Interviewer: A tryptophan, with its broad aromatic ring, marks the site on this bacterial MEKHLA domain-containing protein. The target reads: MNLASFPWLEAEIIRHSLRLIKSYQHWTGKPLTGDAPSPAEIAHDLFHASFVLLSHGTETDPVLNYGNQPALDLWETTWPELTAMPSRLTAEPHERQSRTQLLHQAAQQHYIQNYQGIRISTTGRRFRISNAEIWDIWDEQEQKCGQAAKFSHWEWL

The starting design, a three-helix minibinder, reads: MRKFSNEFYYLTEKELERLRKINKKFAKLMKKAKLSGNGEAYEKLFKEYLREMDEAFKEMFKEREKQ

In silico complex, binder last:
Amino acid sequence: MNLASFPWLEAEIIRHSLRLIKSYQHWTGKPLTGDAPSPAEIAHDLFHASFVLLSHGTETDPVLNYGNQPALDLWETTWPELTAMPSRLTAEPHERQSRTQLLHQAAQQHYIQNYQGIRISTTGRRFRISNAEIWDIWDEQEQKCGQAAKFSHWEWL
Amino acid sequence: MRKFSNEFYYLTEKELERLRKINKKFAKLMKKAKLSGNGEAYEKLFKEYLREMDEAFKEMFKEREKQ
Repeated sequence: MNLASFPWLEAEIIRHSLRLIKSYQHWTGKPLTGDAPSPAEIAHDLFHASFVLLSHGTETDPVLNYGNQPALDLWETTWPELTAMPSRLTAEPHERQSRTQLLHQAAQQHYIQNYQGIRISTTGRRFRISNAEIWDIWDEQEQKCGQAAKFSHWEWL
Repeated sequence: MRKFSNEFYYLTEKELERLRKINKKFAKLMKKAKLSGNGEAYEKLFKEYLREMDEAFKEMFKEREKQ
């Protein structure tokens, strides 16, 4: 067991959660989560939300840097494993070109919605996601610091 | 989102250190409660954690307003 069992407690994850929410509100005009009273409770609620939420950074082969509890459950993994994984590995090899084109489009537009695609869990199980949203994450200086994806609907294949 | 929450998508190193001390204290206790299956202890610890974190953010917000 390790501290990663409660990643939403970490100060850097609280900050990241606020960036996710602020960036989502900026691009969509919509709230990402309910109206919690404090940053720590906001981070807790986002981690335990009913939707899947993932993000990765800005490096050339981006590594995942966040996944809430539904994401960890869906990809059948743990926080330490997820946050060490290149985000391209969430898709099968033959789906990665399509995913790359999508992420390039999302980067140009800063927000896209209604995405459908096929992903693969860490144990090899395939699933289809639908109505996914993808948006640019901004820091306090409005500089892109990552890219996030959210969806509420998926089915095992 | 609450007014002062909008101020904390940036944290200074000093602010991070303050929050890390709280995190370290409660992560250990909450992990112990969860592993023992003591849901009442876990819920009590979580509420206390939220209270301490809220106090820290309010203090950091006041400190930023003085600058």

How much here is measured?

Designer: Nothing: structures and binding effects alike are a prediction model's best guesses.

Interviewer: What do F8L and Y9E in helix 1 do, with M30L in helix 2?

Designer: They are predicted to weaken binding greatly, leaving no reliable pose. The binder's Tyr9 lies against target Leu18, Arg19, Lys22, Asp139 and Glu140, so a glutamate might meet repulsion from those acids. The replacements at Phe8 and Met30 could matter too.

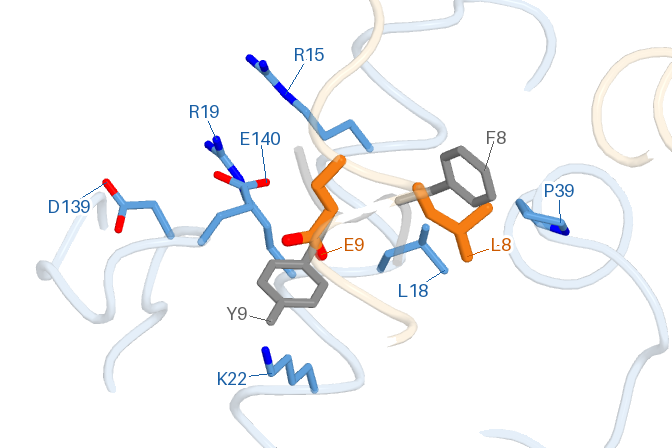
Y9E and F8L near target Leu18, Arg19 and Glu140, with old side chains gray, new ones orange and target residues blue. These views use one predicted model apiece and draw its polar contacts as dashes; a bond that most other predictions lack is treated as absent in the text.

Interviewer: And R20Y in helix 2 with M53Y in helix 3?

Designer: Predicted binding is far weaker, again without a dependable pose. Tyrosine cannot reproduce binder Arg20's salt bridge to target Glu12, and may fit poorly where binder Met53 meets target Ala40.

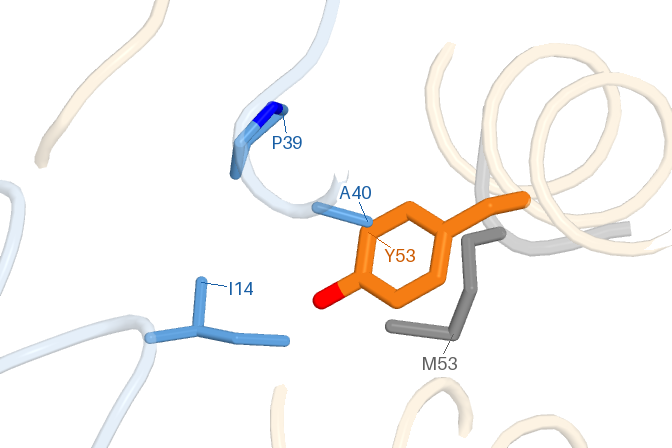
M53Y beside target Ile14, Pro39 and Ala40.

Interviewer: What about M1L at the N-terminus, with Y9F?

Designer: This variant is predicted to weaken binding sharply. Binder residue 1 trades target Ile21 and a backbone hydrogen bond to Asp35 for Lys22. Binder Phe9 loses target Asp139 and Arg19, including the hydrogen bond to the latter.

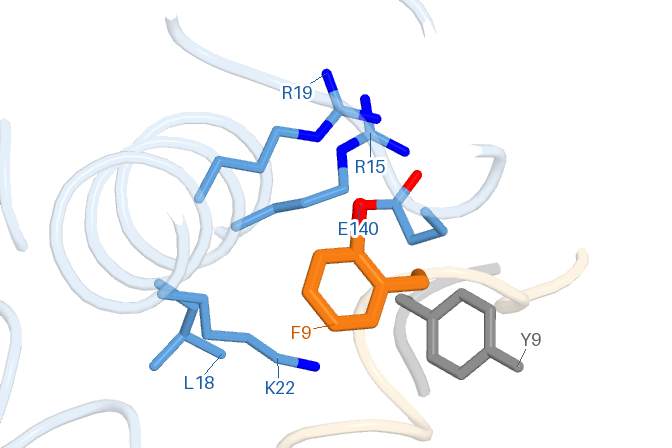
Y9F near target Leu18, Lys22 and Glu140, with the old binder overlaid on the new pose.

Interviewer: How about Y9L with N23S in helix 2?

Designer: The pair is predicted to strengthen binding and becomes the baseline. Binder Ser23 preserves the hydrogen bond to target Leu9's backbone. The new leucine keeps only target Leu18 and Glu140, but neighboring Phe8 settles against target Ala11, Ile14 and Arg15. Smaller side chains may let that ring seat better.

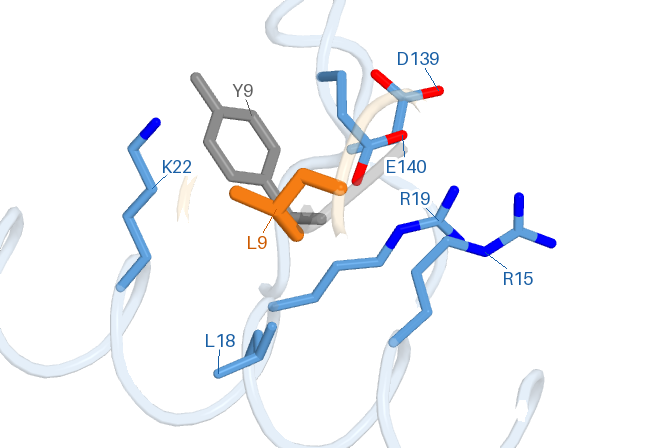
Y9L among target Leu18, Arg19 and Glu140.

Interviewer: What follows from E7L in helix 1 and L11I in the adjoining loop?

Designer: Weaker binding is predicted. Previously little involved, these positions now reach the target, Leu7 at Lys22 and Ile11 at Arg15 and Leu18. But the binder shifts and its Phe8 loses those recent contacts, which may outweigh the gain.

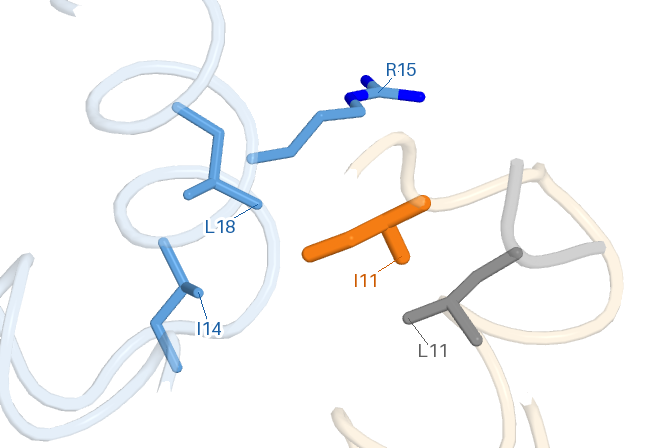
L11I beside target Ile14, Arg15 and Leu18.

Interviewer: And L9F with M30I and K31L in helix 2?

Designer: They are expected to weaken binding severely. Binder Phe9 leaves target Leu18 for Lys22 and Asp139, Ile30 keeps the methionine's partners, and residue 31 moves from target Phe6 to Met1. The pose changes, again pulling binder Phe8 off target Ala11, Ile14 and Arg15.

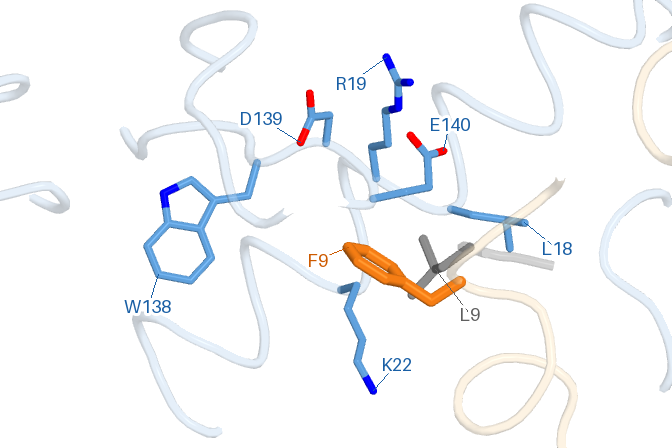
L9F near target Leu18, Lys22 and Asp139, with the old binder superimposed on the new pose.

Interviewer: What about F4S in helix 1 and Y49M in helix 3?

Designer: Predicted binding weakens drastically, with no trustworthy pose. Binder Phe4 only grazes the target, whereas Tyr49 contacts target Leu9 and Ala40 and hydrogen-bonds to that leucine's backbone. Methionine has neither ring nor hydroxyl, a plausible cost.

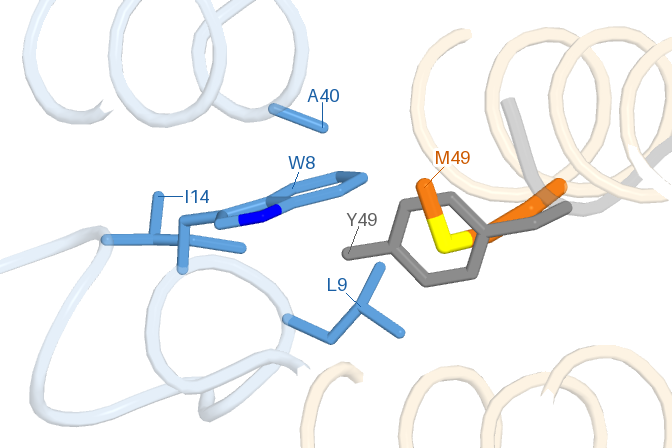
Y49M near target Trp8, Leu9 and Ala40.

Interviewer: And S5N in helix 1 with E17V in helix 2?

Designer: Binding is predicted to stay about level, so the baseline stands. Binder Asn5 rests on target Pro39, which the serine only brushes, while Arg20 slips off target Glu12. Neither residue at position 17 engages the target steadily.

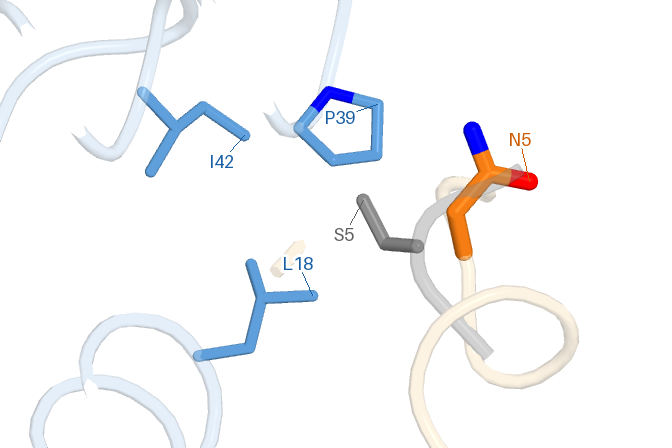
S5N beside target Leu18, Pro39 and Ile42.

Interviewer: What of L16F in helix 2 and L50M in helix 3?

Designer: Together they are predicted to weaken binding greatly. Binder Phe16 adds target Arg15 to Ala11, and Met50 retains target Ala40 and Glu41. Binder Met30 and Phe46 lose target Leu9, though the contacts hardly explain so large a drop.

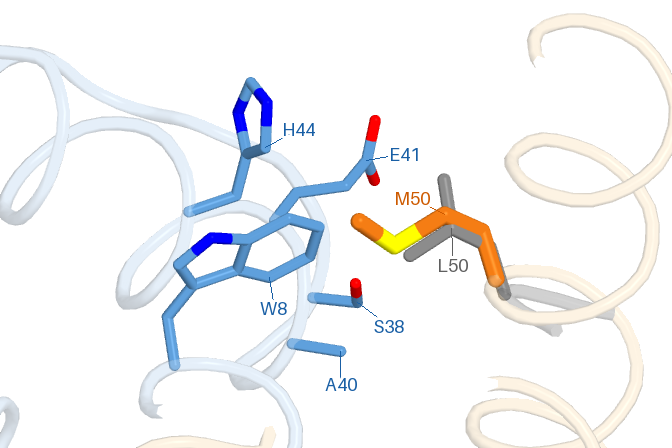
L50M near target Ala40, Glu41 and His44.

Interviewer: How does N6W in helix 1 fare with F46L in helix 3?

Designer: Stronger binding is predicted, making this the baseline. Where the asparagine skims target Lys22, binder Trp6 covers Lys22 and Leu18. Binder Leu46 keeps target His44 and swaps Leu9 for Trp8, which binder Met30 and Tyr49 now reach too. Either patch of nonpolar burial could be responsible.

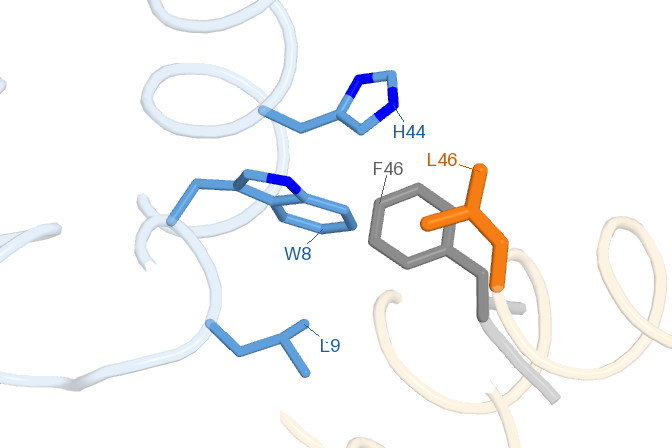
F46L beside target Trp8, Leu9 and His44.

Interviewer: And F8M with F57I in helix 3?

Designer: These are predicted to weaken binding considerably. Binder Ile57 still meets target Pro39, but Met8 gives up target Ala11 and Arg15. A flexible chain probably fills that space less well than a flat ring.

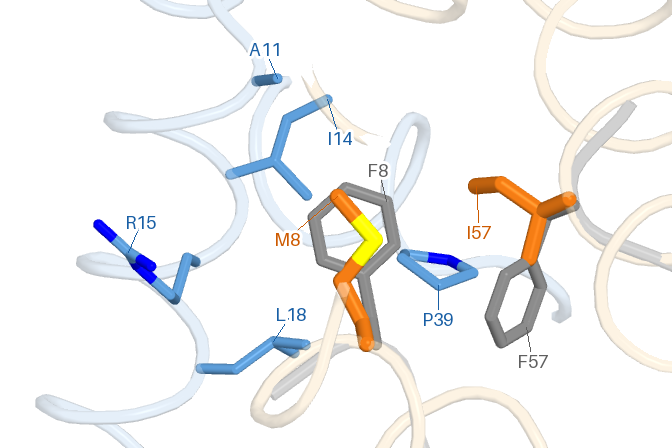
F8M and F57I with target Ile14, Leu18 and Pro39.

Interviewer: What about Y10N in helix 1 with M30F?

Designer: Much weaker binding is expected. Both keep their target partners, Glu140 for Asn10 and Phe6, Trp8 and Leu9 for Phe30. Yet binder Phe8 loses target Ile14 and Arg15, suggesting a disturbance that spreads along the interface.

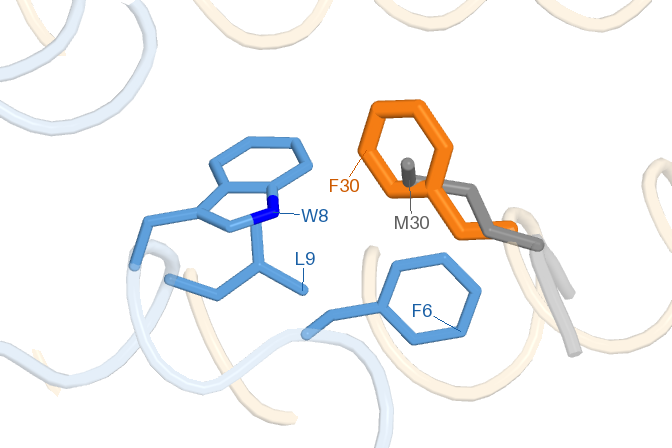
M30F against target Phe6, Trp8 and Leu9.

Interviewer: And F8Q with S23R?

Designer: They are predicted to weaken binding. Binder Arg23 gains a salt bridge to target Glu10 but loses the hydrogen bond to target Leu9. Polar Gln8 finds no stable partner, and the binder shifts, its Trp6 leaving target Leu18.

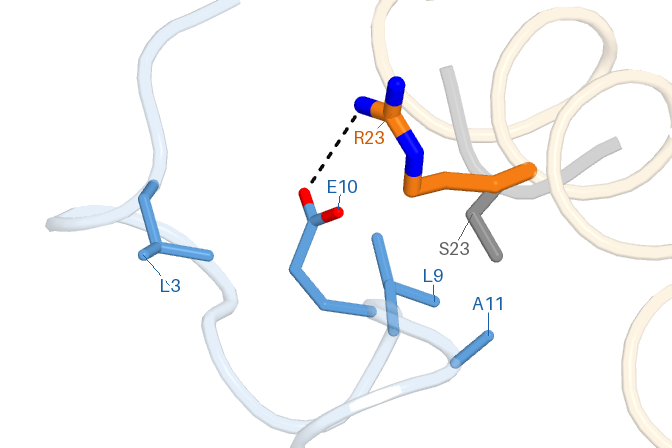
S23R near target Leu9, Glu10 and Ala11.

Interviewer: How about F8D, L9F and M30F together?

Designer: Predicted binding weakens, and the pose moves. Binder Asp8 abandons the phenylalanine's contacts, perhaps because burying charge is costly. Binder Phe9 holds target Leu18 but drops Glu140, while Phe30 keeps the methionine's partners.

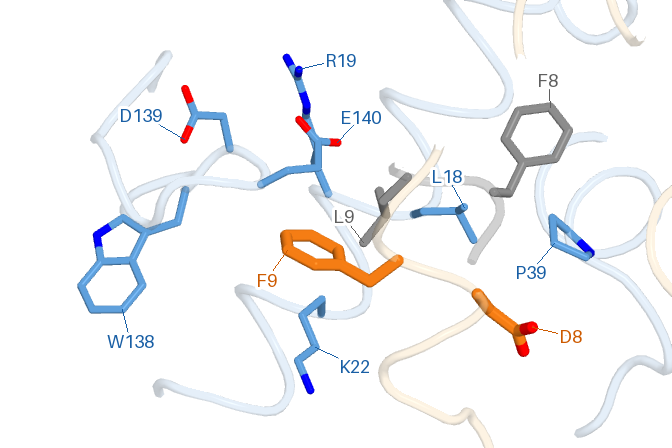
L9F and F8D near target Leu18, Pro39 and Glu140.

Interviewer: What about N38D in a loop, with L50F and M53W in helix 3?

Designer: This variant is predicted to strengthen binding and takes over as the baseline. Binder Phe50 adds target His44 to Ala40 and Glu41, while Trp53 extends from target Ala40 to Ile14 and Pro39. Position 38 stays clear of the target. The rings likely bury more surface, although binder Tyr49 loses its hydrogen bond and no replacement can be credited alone.

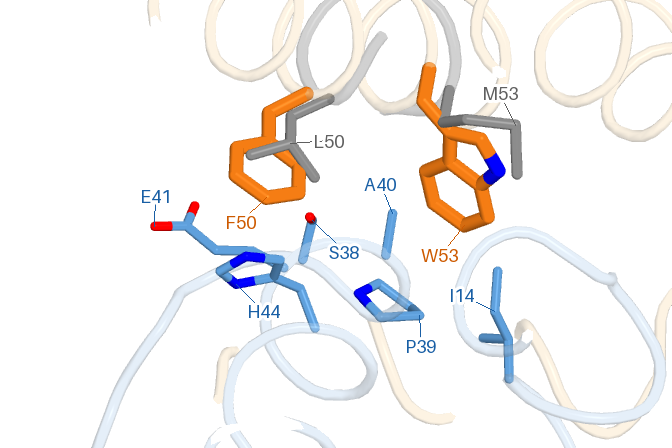
L50F and M53W by target Ile14, Pro39, Ala40 and His44.

Interviewer: And Y10K with K31L?

Designer: The prediction is weaker binding. Binder Lys10 loses the tyrosine's contact with target Glu140 despite their opposite charges, so the ring's packing may matter more. Binder Leu31 keeps target Phe6 and adds Met1.

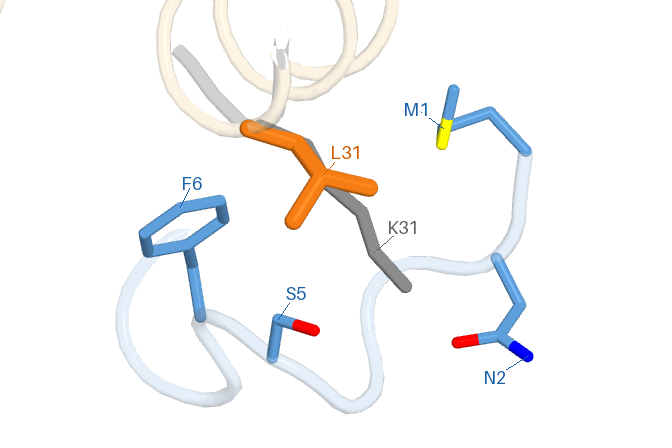
K31L beside target Met1 and Phe6.

Interviewer: What do M30E and K32Q in helix 2 do?

Designer: They are predicted to weaken binding. Binder Glu30 keeps target Phe6 but loses Trp8, and binder Lys34 and Tyr42 come off that phenylalanine. Position 32 has no lasting contact either way, so charge against the aromatic patch is the likelier cause.

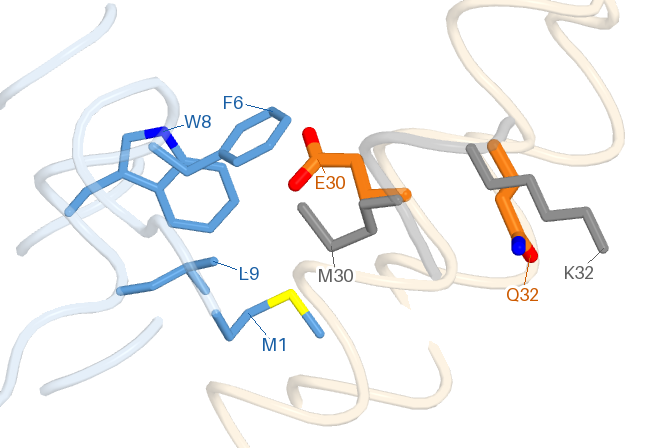
M30E and K32Q near target Phe6, Trp8 and Leu9.

Interviewer: And L16M with K31M?

Designer: Predicted binding is essentially unchanged, and the baseline stays. Binder Met31 lies on target Phe6 as the lysine does. Binder Met16 firms up a faint contact with target Ala11 while Phe8 loses it, possibly an even trade.

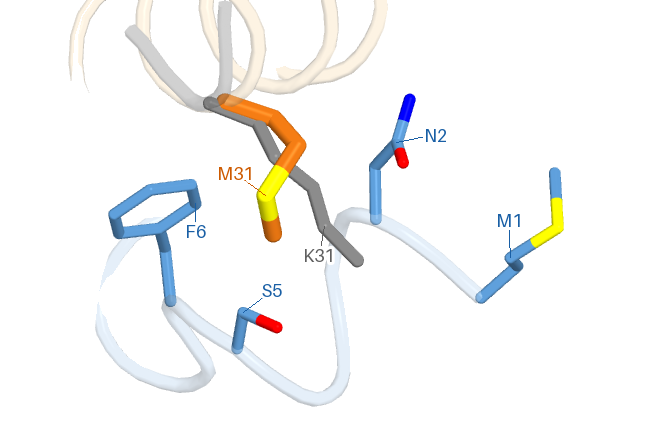
K31M near target Met1 and Phe6.

Interviewer: What about F8E with M30Y?

Designer: These are predicted to weaken binding greatly. Binder Tyr30 adds target Leu9 to Phe6 and Trp8, but Glu8 keeps none of the ring's contacts, and the pose shifts. Charge again seems unsuited there.

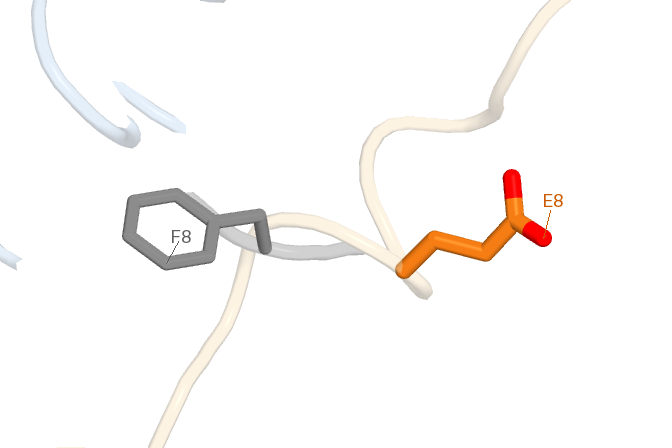
F8E with the old binder overlaid on the new pose and no target residue near enough to draw.

Interviewer: Which design comes out best overall?

Designer: The one carrying N6W, Y9L, N23S, N38D, F46L, L50F and M53W. It is predicted to bind far more strongly than the start, with a confidently modelled interface: MRKFSWEFLYLTEKELERLRKISKKFAKLMKKAKLSGDGEAYEKLLKEYFREWDEAFKEMFKEREKQ

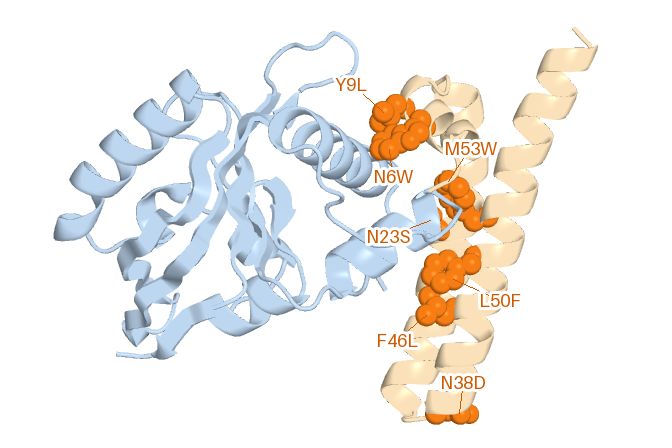
The final complex, target pale blue and binder pale orange, with side chains that differ from the start as orange spheres.

Interviewer: So what does this target want?

Designer: The predictions favor nonpolar cover across the site. On helix 1, that means phenylalanine at 8 against target Ile14, Arg15, Leu18 and Pro39, tryptophan at 6 over Leu18, Ile21 and Lys22, leucine at 9, and tyrosine at 10 by Glu140. Around target Trp8 they favor binder Met30, Leu46 and Tyr49, with small, polar Ser23 bonding to target Leu9's backbone. Near target Ala40 they favor large rings at 50 and 53.

They disfavor replacing binder Phe8 or Met30, putting phenylalanine at 9, and adding charge against the nonpolar patches. Since replacements always come in groups, these preferences for single positions remain inferences.